**Edits to a nanobody binder against a response regulator from *Frisingicoccus* sp.**

The target is a response regulator from *Frisingicoccus* sp.; the chain shown may be one domain of it.

Target sequence: MKILHLEDDVFKRKKIERILCSAGADHSVWVKNLEDGIICIEEAQNKSEPYDLIISDMYYPLKDGGRETEAGTMLLSILKDKGIDTPVIICSSARLRIPEAYECLWYSENSNWDRQLESLLRKIQEK

Starting nanobody: QVQLQESGGGLVQSGGSLRLSCAASRNIDIFFRMGWYRQAPGNQRELVASINVLGFPKYVDSVKGRFTISRDIAENTVYLQMNSLNPEDTAVYYCKGTVIERFREYDYWGKGTQVTVSS

Co-folded model of the target and the binder:
């Protein structure tokens, strides 16, 4: 399973990476900003090796060194504009409901986001 | 509050060119998407071209290869270069800007500028 992860927080990235590795997703790519994420997605499309899953925070920079913004919402809109149907999981410390996402996970000690992520990975792999 | 002001419309002969400008009262880098829409008499307002916050343009098929959308962040302006105009392009052209704030989209419209293409 080929996974792209858009996340600018190193600790959150490491926690998610551990779950991805334990689920056998050893082809994950991590980027810290929206522009680099879109570049990766387009390169994968051009090579006919599209990502199977995108995991994205809600708030991160558009470009390297930029301020955090609602880049997760912008990612979903850009993918829709490009006709790219790759499922997107929004994993955010804010408790969100985003209809355009495949699923929203609340990244909190008060939720089962990690077990929910594991379950979603299995569903996507069983295709 | 955001105000958008179009300019550059007018009368042009078929085959001619016009450049529309849309000046914003605030820094245009706040817009997730800016675009041009047009409305001919008796028709619904339709998308012509848009450009997103990363600078990626989108065009409807009828204008591909003839129209070019661009933005100049330093001038707070979005442009529509219209080449090879034909009478079917006659319409009022509107600038639209979309801001995303707290997971909500807010649309801002200009007043419109008339483009008339004579045969």
């Amino acid at each position: 399973m080929k996974i792209l992860h858009l996340e600018d927080d190193v600790f959150k990235r490491k926690k998610i990476e551990r779950i991805l590795c334990s689920a056998g997703a050893d082809h994950s790519v991590w980027v810290k900003n929206l522009e680099d994420g879109i570049i990766c997605i387009e390169e994968a499309q051009n090579k006919s090796e599209p990502y199977d899953l995108i995991i994205s925070d809600m708030y991160y920079p558009l470009k390297d060194g930029g301020r955090e913004t609602e880049a997760g919402t912008m990612l979903l809109s850009i993918l829709k504009d490009k006709g790219i149907d790759t499922p997107v999981i929004i994993c955010s410390s804010a408790r969100l409901r985003i209809p355009e996402a495949y699923e929203c996970l609340w990244y909190s000690e008060n939720s089962n986001w990690d077990r929910q992520l594991e379950s979603l990975l299995r569903k996507i792999q069983e295709k | 509050q955001v105000q958008l002001q179009e300019s550059g419309g007018g009368l042009v002969q078929s085959g001619g060119s016009l450049r529309l400008s849309c000046a914003a009262s605030r820094n245009i880098d706040i817009f997730f998407r800016m675009g041009w829409y047009r409305q001919a008499p008796g028709n619904q307002r339709e998308l012509v071209a848009s450009i997103n916050v990363l600078g990626f343009p989108k065009y409807v098929d009828s204008v591909k290869g003839r129209f070019t959308i661009s933005r100049d962040i330093a001038e707070n302006t979005v442009y529509l270069q219209m080449n090879s105009l034909n009478p079917e392009d006659t319409a009022v052209y509107y600038c639209k800007g979309t801001v995303i704030e707290r997971f909500r989209e807010y649309d801002y419209w200009g007043k419109g500028t008339q483009v008339t293409v004579s045969s």

No laboratory binding data enter this account: the structures and the effects of every edit are computed predictions.

1. The first mutant carries F56Q, in CDR2. In the starting design, which is the first running best, F56 lies against I38 and K82 of the target. The affinity of the F56Q variant, set against the running best, is predicted to come out ahead, and the edit is carried forward. Q56 now hydrogen-bonds to target residues E42 and K82, while the neighboring V53 loses its packing against L62. A likely reason is that a polar side chain suits this charged patch better than an aromatic ring does.

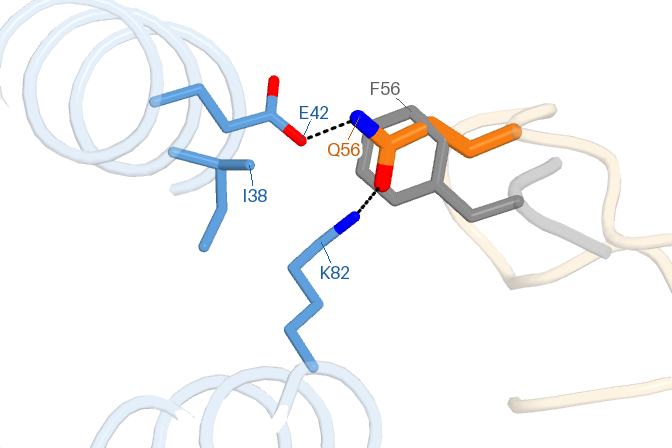
Close-up of F56Q with target residues I38, E42 and K82; the old side chain is gray, the new one orange and the target blue. Throughout, dashed lines are the polar contacts of just the one model drawn; the text counts only contacts that most of the models share.

2. The second mutant carries I100H, in CDR3. In the running best, I100 packs against T73 and M74 of the target. The binder bearing I100H is predicted to underperform the running best by a wide margin, and I100 stays. The model gives no reliable placement for H100, so its contacts cannot be read. One plausible reason is polarity: histidine is a poorer match than isoleucine for a site that includes the greasy M74.

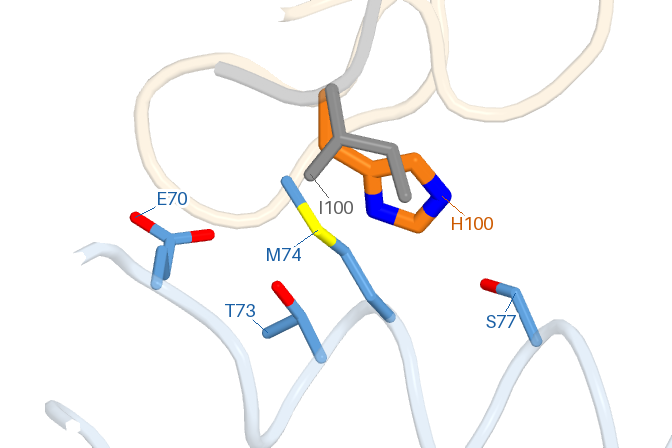
Close-up of I100H with target residues E70, T73, M74 and S77.

3. The third mutant carries E105P, near the end of CDR3. E105 makes a hydrogen bond to S77 of the target. Mutant E105P; the target binding, as modelled, is greatly diminished, and E105 stays. P105 has no lasting contact with the target, and F103 of the binder no longer packs against I98. The probable reason is that proline's side chain has no group able to replace the lost hydrogen bond.

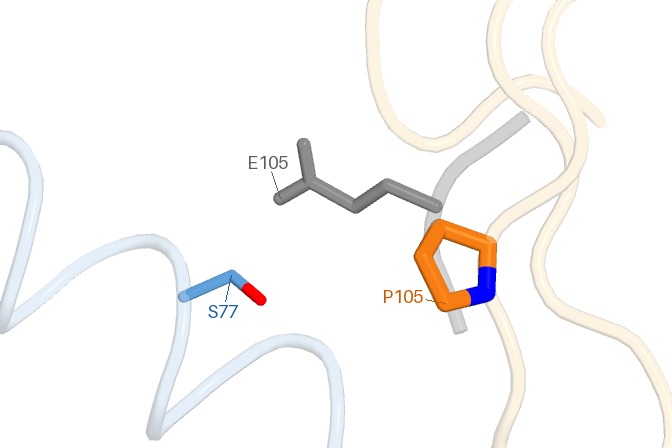
Close-up of E105P with target residue S77.

4. The fourth mutant joins two CDR3 edits, R102D and F103Y. R102 offers a backbone hydrogen bond to E70 of the target. F103 does the same, and its ring packs against M58, E70, L96 and I98. If R102D and F103Y are engineered into this binder together, the target is expected to find it a nearly unchanged partner, so neither edit is kept. The binder is modelled in a different pose, with Y103 against L34, E35, L62 and K63 of the target. D102 sits close to E35, where two negative charges probably repel each other. Since the pose shifts, the contacts do not show what either edit does on its own.

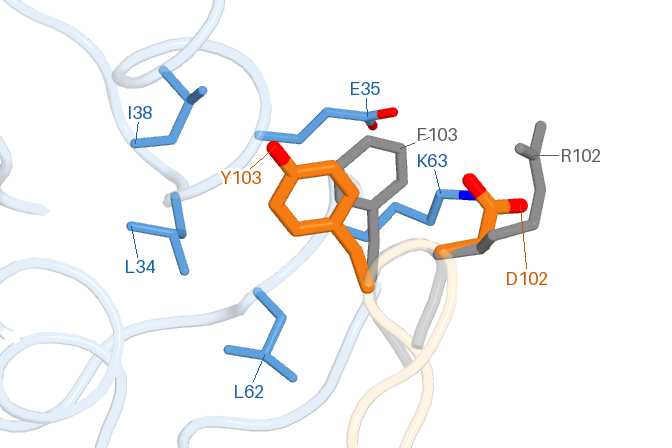
Close-up of R102D and F103Y, with the old binder laid onto the new pose and target residues L34, E35, I38, L62 and K63.

5. The fifth mutant joins F32G, in CDR1, with F103L, in CDR3. F32 packs against M74, S77 and I78 of the target. F103 packs against M58, E70, L96 and I98, and its backbone hydrogen-bonds to E70. Against the running best, F32G with F103L likely loses on binding, and by a large predicted margin; both phenylalanines stay. Neither new residue can be placed with confidence. Both edits remove an aromatic ring, which may be the reason, but the pair cannot be split into separate effects.

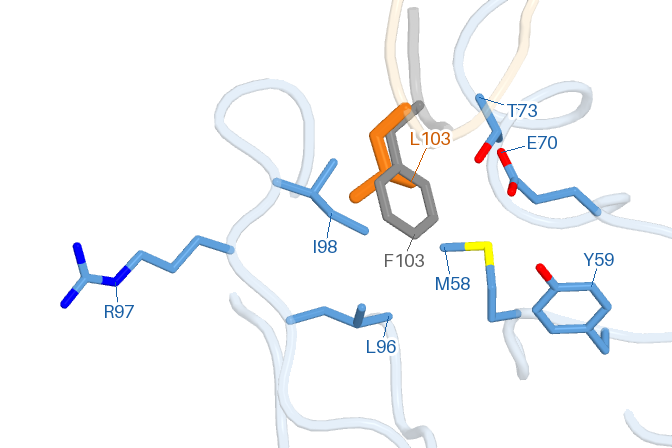
Close-up of F103L with target residues M58, Y59, E70, T73, L96, R97 and I98.

6. The sixth mutant joins F32T, in CDR1, with Q56D, in CDR2. F32 packs against M74, S77 and I78 of the target, and Q56 hydrogen-bonds to E42 and K82. Under F32T and Q56D, the predicted affinity of this binder moves downward, and neither edit is kept. T32 makes only slight contact with M74 and S77, and D56 has no lasting contact. The backbone bond from R102 to E70 also disappears. There are gains elsewhere: D29 forms a salt bridge with R67, R33 hydrogen-bonds to S77, and V53 packs against M74. Threonine is probably too small to fill the space of the lost ring, though the share owed to Q56D is unknown.

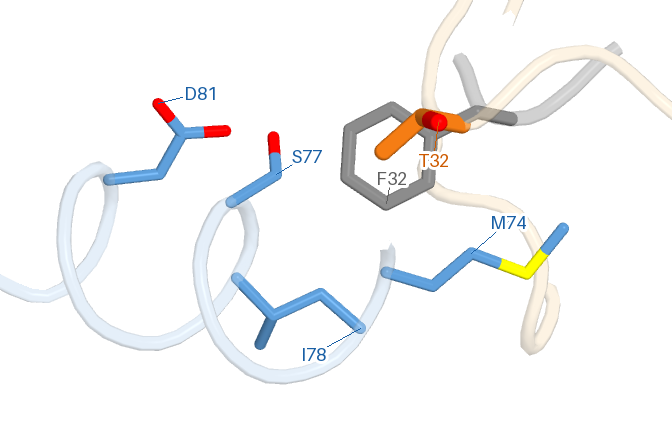
Close-up of F32T with target residues M74, S77, I78 and D81.

7. The seventh mutant joins V53I, in CDR2, with F103Y, in CDR3. V53 makes only light contact with L62 and M74 of the target. F103 packs against M58, E70, L96 and I98, and its backbone hydrogen-bonds to E70. The affinity of the variant with V53I and F103Y, set against the running best, is predicted to come out ahead, and both edits are carried forward. I53 packs more fully against L62 and M74. Y103 keeps every contact of F103 and adds a hydrogen bond to Y59. The larger aliphatic side chain and the added hydroxyl are both plausible contributors, and this mutant cannot rank them.

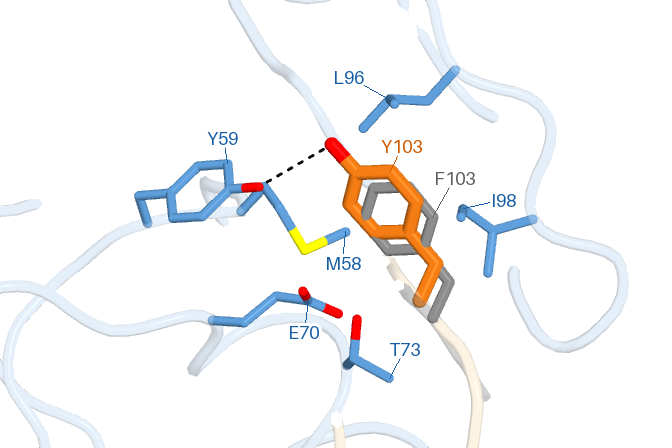
Close-up of F103Y with target residues M58, Y59, E70, T73, L96 and I98.

8. The eighth mutant joins R102G and Y103P, both in CDR3. R102 gives a backbone hydrogen bond to E70 of the target. Y103 does too, while its side chain bonds to Y59 and packs against M58, E70, L96 and I98. The binder bearing R102G and Y103P is predicted to underperform the running best by a wide margin, and both residues stay. Neither replacement has a trustworthy modelled position. Proline has neither the ring nor the hydroxyl of tyrosine, a likely part of the loss, but the two edits are not separated.

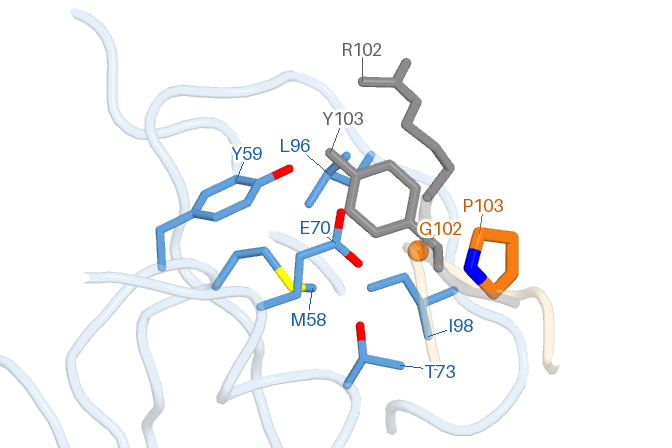
Close-up of R102G and Y103P with target residues M58, Y59, E70, T73, L96 and I98.

9. The ninth mutant joins L54Y, in CDR2, with I100W, in CDR3. L54 packs against E35, I38 and I78 of the target, and I100 against T73 and M74. Mutant L54Y with I100W; the target binding is predicted to be greatly diminished, and both residues stay. Neither new side chain is placed reliably. Both are much bulkier than the ones they replace, so a poor fit is a reasonable guess, at one site or at both.

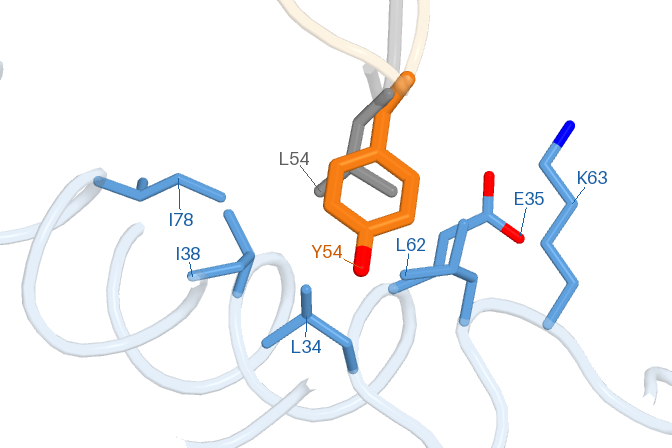
Close-up of L54Y, with the variant laid onto the earlier design's pose and target residues L34, E35, I38, L62, K63 and I78.

10. The tenth mutant joins two CDR2 edits, N52Y and K58R. N52 lightly touches I78 of the target, and K58 lightly touches D81. If N52Y and K58R are engineered into this binder, the target is expected to find it a tighter partner, and both edits are carried forward. Y52 packs against I78 and D81 and hydrogen-bonds to D81, while R58 packs against D81. L54 gains K63, I100 gains E70 and Y103 gains packing with Y59. In exchange, I53 loses M74, L54 loses I38 and Q56 loses its bond to K82. A hydroxyl and a positive charge both suit the acidic D81, which may explain the gain, though the credit is shared.

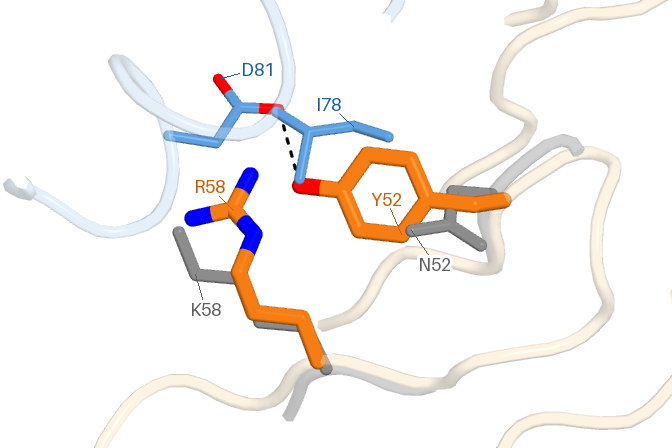
Close-up of N52Y and K58R with target residues I78 and D81.

11. The eleventh mutant joins F31I, in CDR1, with Y52N, in CDR2, which restores the starting residue at that position. F31 has no lasting contact with the target; Y52 packs against I78 and D81 and hydrogen-bonds to D81. Against the running best, F31I with Y52N likely wins on binding, and both edits are carried forward. I31 still makes no lasting contact, and N52 only grazes I78. Elsewhere, I53 regains M74, L54 regains I38 in place of K63, and Q56 regains its bond to K82. These recovered contacts may outweigh those of Y52, but nothing in the contacts explains what I31 adds.

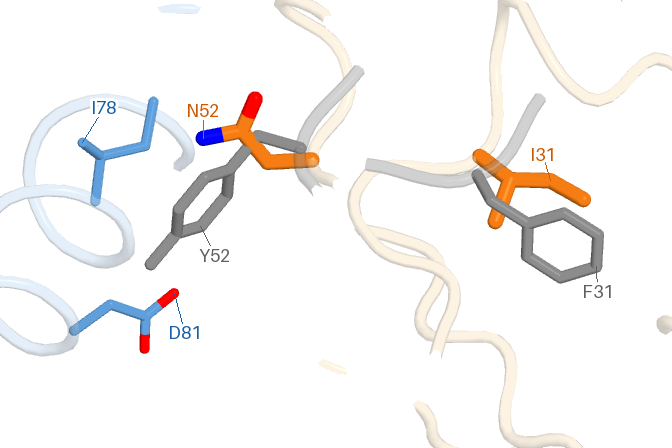
Close-up of F31I and Y52N with target residues I78 and D81.

12. The twelfth mutant joins Q56R and R58K, both in CDR2. Q56 hydrogen-bonds to E42 and K82 of the target, and the side chain of R58 hydrogen-bonds to the backbone of D81. Under Q56R and R58K, the predicted affinity of this binder moves downward, and neither edit is kept. R56 forms a salt bridge with E42 but no longer bonds to K82, and K58 keeps the bond to D81. Arginine and K82 are both positively charged, so residue 56 is a plausible source of the loss, though not a proven one.

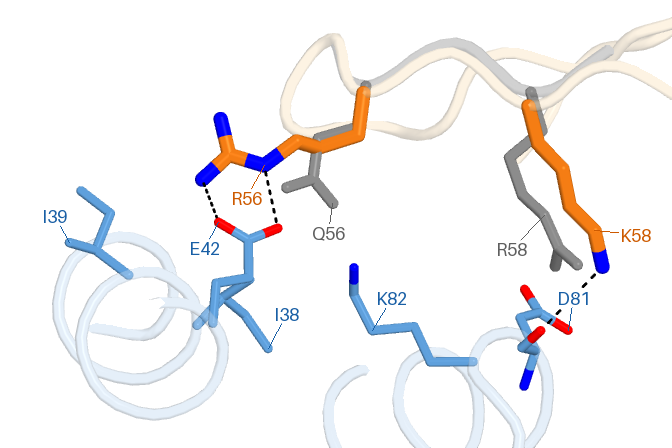
Close-up of Q56R and R58K with target residues I38, I39, E42, D81 and K82.

13. The thirteenth mutant joins I30D and R33K, both in CDR1. I30 has no lasting contact with the target, and R33 forms a salt bridge with D81. The affinity of the variant with I30D and R33K, set against the running best, is predicted to come out about even, so neither edit is kept. D30 forms a salt bridge with R67, and K33 preserves the one with D81, but R58 loses its bond to the D81 backbone. The new charge pair and the lost bond may roughly cancel.

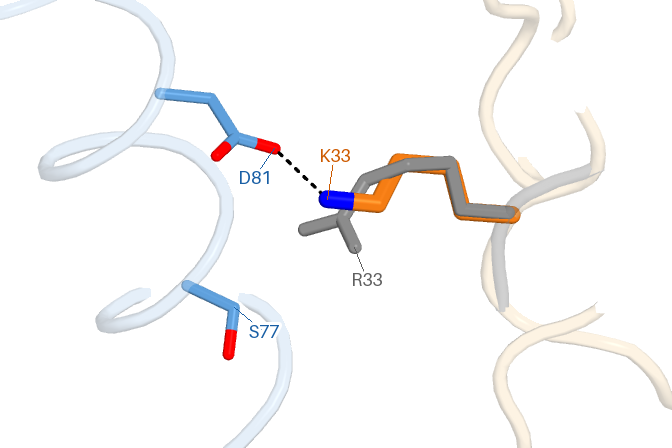
Close-up of R33K with target residues S77 and D81.

14. The fourteenth mutant carries L54V, in CDR2. L54 packs against E35 and I38 of the target. The binder bearing L54V is predicted to underperform the running best by a wide margin, and L54 stays. V54 still packs against E35 but no longer against I38. Valine is smaller than leucine, which probably accounts for the missing greasy contact.

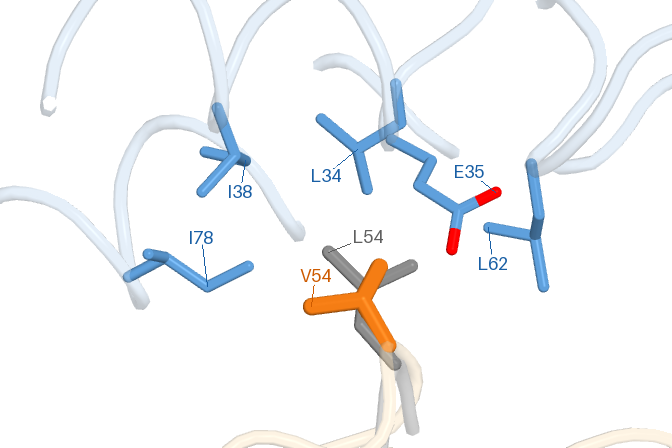
Close-up of L54V with target residues L34, E35, I38, L62 and I78.

15. The fifteenth mutant carries R58G, in CDR2. The side chain of R58 hydrogen-bonds to the backbone of D81 in the target. Mutant R58G; the target binding is predicted to be diminished, and R58 stays. G58 has no lasting contact with the target. The likely reason is simple: glycine has no side chain with which to make that bond.

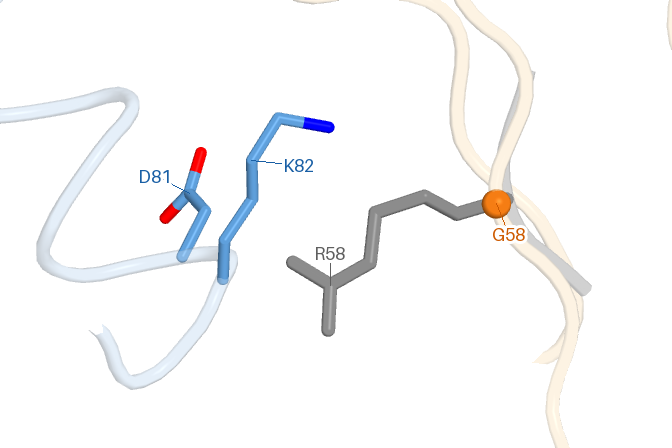
Close-up of R58G with target residues D81 and K82.

16. The sixteenth mutant joins I30D, in CDR1, with P57I, in CDR2. Neither I30 nor P57 has a lasting contact with the target. If I30D and P57I are engineered into this binder, the target is expected to find it a nearly unchanged partner, so neither edit is kept. D30 forms a salt bridge with R67, while I57 still touches nothing steadily. Q56 loses its bond to K82, and R58 loses its bond to the D81 backbone. Again, the gained charge pair may be offset by the polar contacts lost.

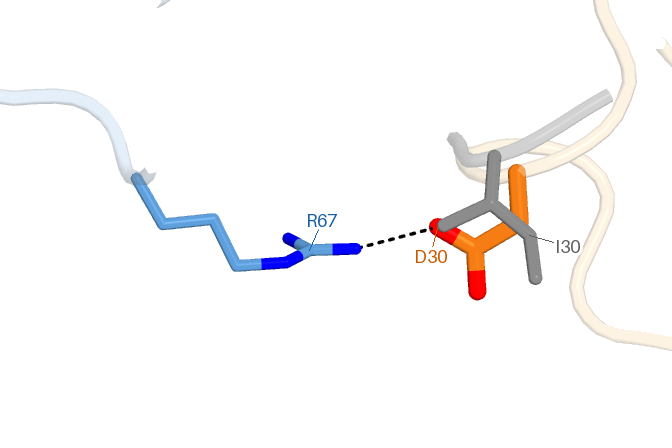
Close-up of I30D with target residue R67.

17. The seventeenth mutant carries F32K, in CDR1. F32 packs against M74, S77 and I78 of the target. Against the running best, F32K likely loses on binding, and by a large predicted margin; F32 stays. K32 packs against M74 and S77, hydrogen-bonds to S77 and forms a salt bridge with D81. It gives up I78, and the bonds from Q56 to K82 and from R58 to the D81 backbone are lost as well. The new polar contacts apparently do not make up for the missing aromatic ring.

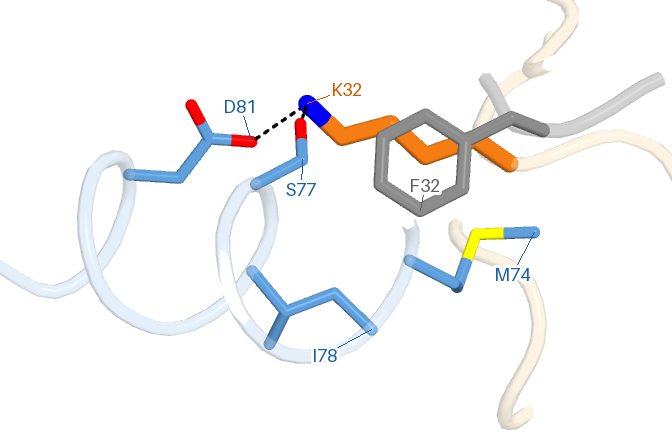
Close-up of F32K with target residues M74, S77, I78 and D81.

The overall best is the eleventh mutant. It differs from the starting design by F31I, V53I, F56Q, K58R and F103Y, and is predicted to bind far better.

Final nanobody: QVQLQESGGGLVQSGGSLRLSCAASRNIDIIFRMGWYRQAPGNQRELVASINILGQPRYVDSVKGRFTISRDIAENTVYLQMNSLNPEDTAVYYCKGTVIERYREYDYWGKGTQVTVSS

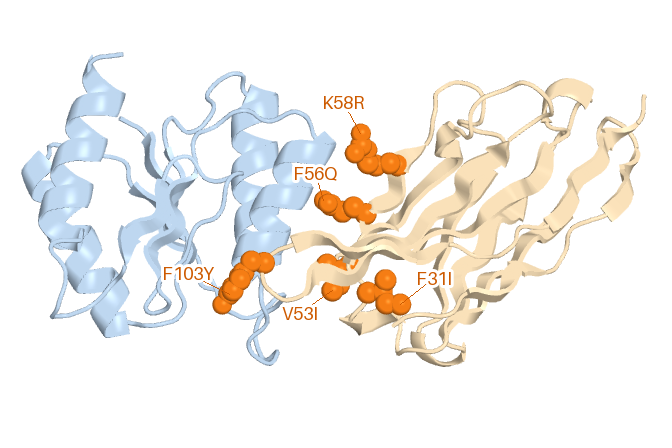
The whole final complex, with the target pale blue, the binder pale orange and the side chains that differ from the start shown as orange spheres.

What this target wants from a binder, as far as the predictions favor, is a greasy core with selective polar contacts around it. Position 32 calls for phenylalanine against M74, S77 and I78: lysine alone costs a great deal, and the pairs containing glycine or threonine also lose. Position 54 calls for leucine, since even valine is much worse. Position 100 favors isoleucine; histidine fails alone, and tryptophan fails in a pair. Position 103 favors an aromatic residue, with tyrosine adding a bond to Y59, although its benefit is never isolated.

Around this core, glutamine at 56 suits E42 and K82 better than phenylalanine does, and the pairs that place aspartate or arginine there lose. Position 58 needs a side chain that can reach D81; arginine serves, glycine does not, and lysine remains unsettled. Glutamate at 105 is worth keeping for S77, and proline there is to be avoided. Isoleucine at 53 looks favorable, but only as part of a pair. A new salt bridge is no guarantee of a gain: D30 reaches R67 in two mutants, and neither is predicted to improve on the running best.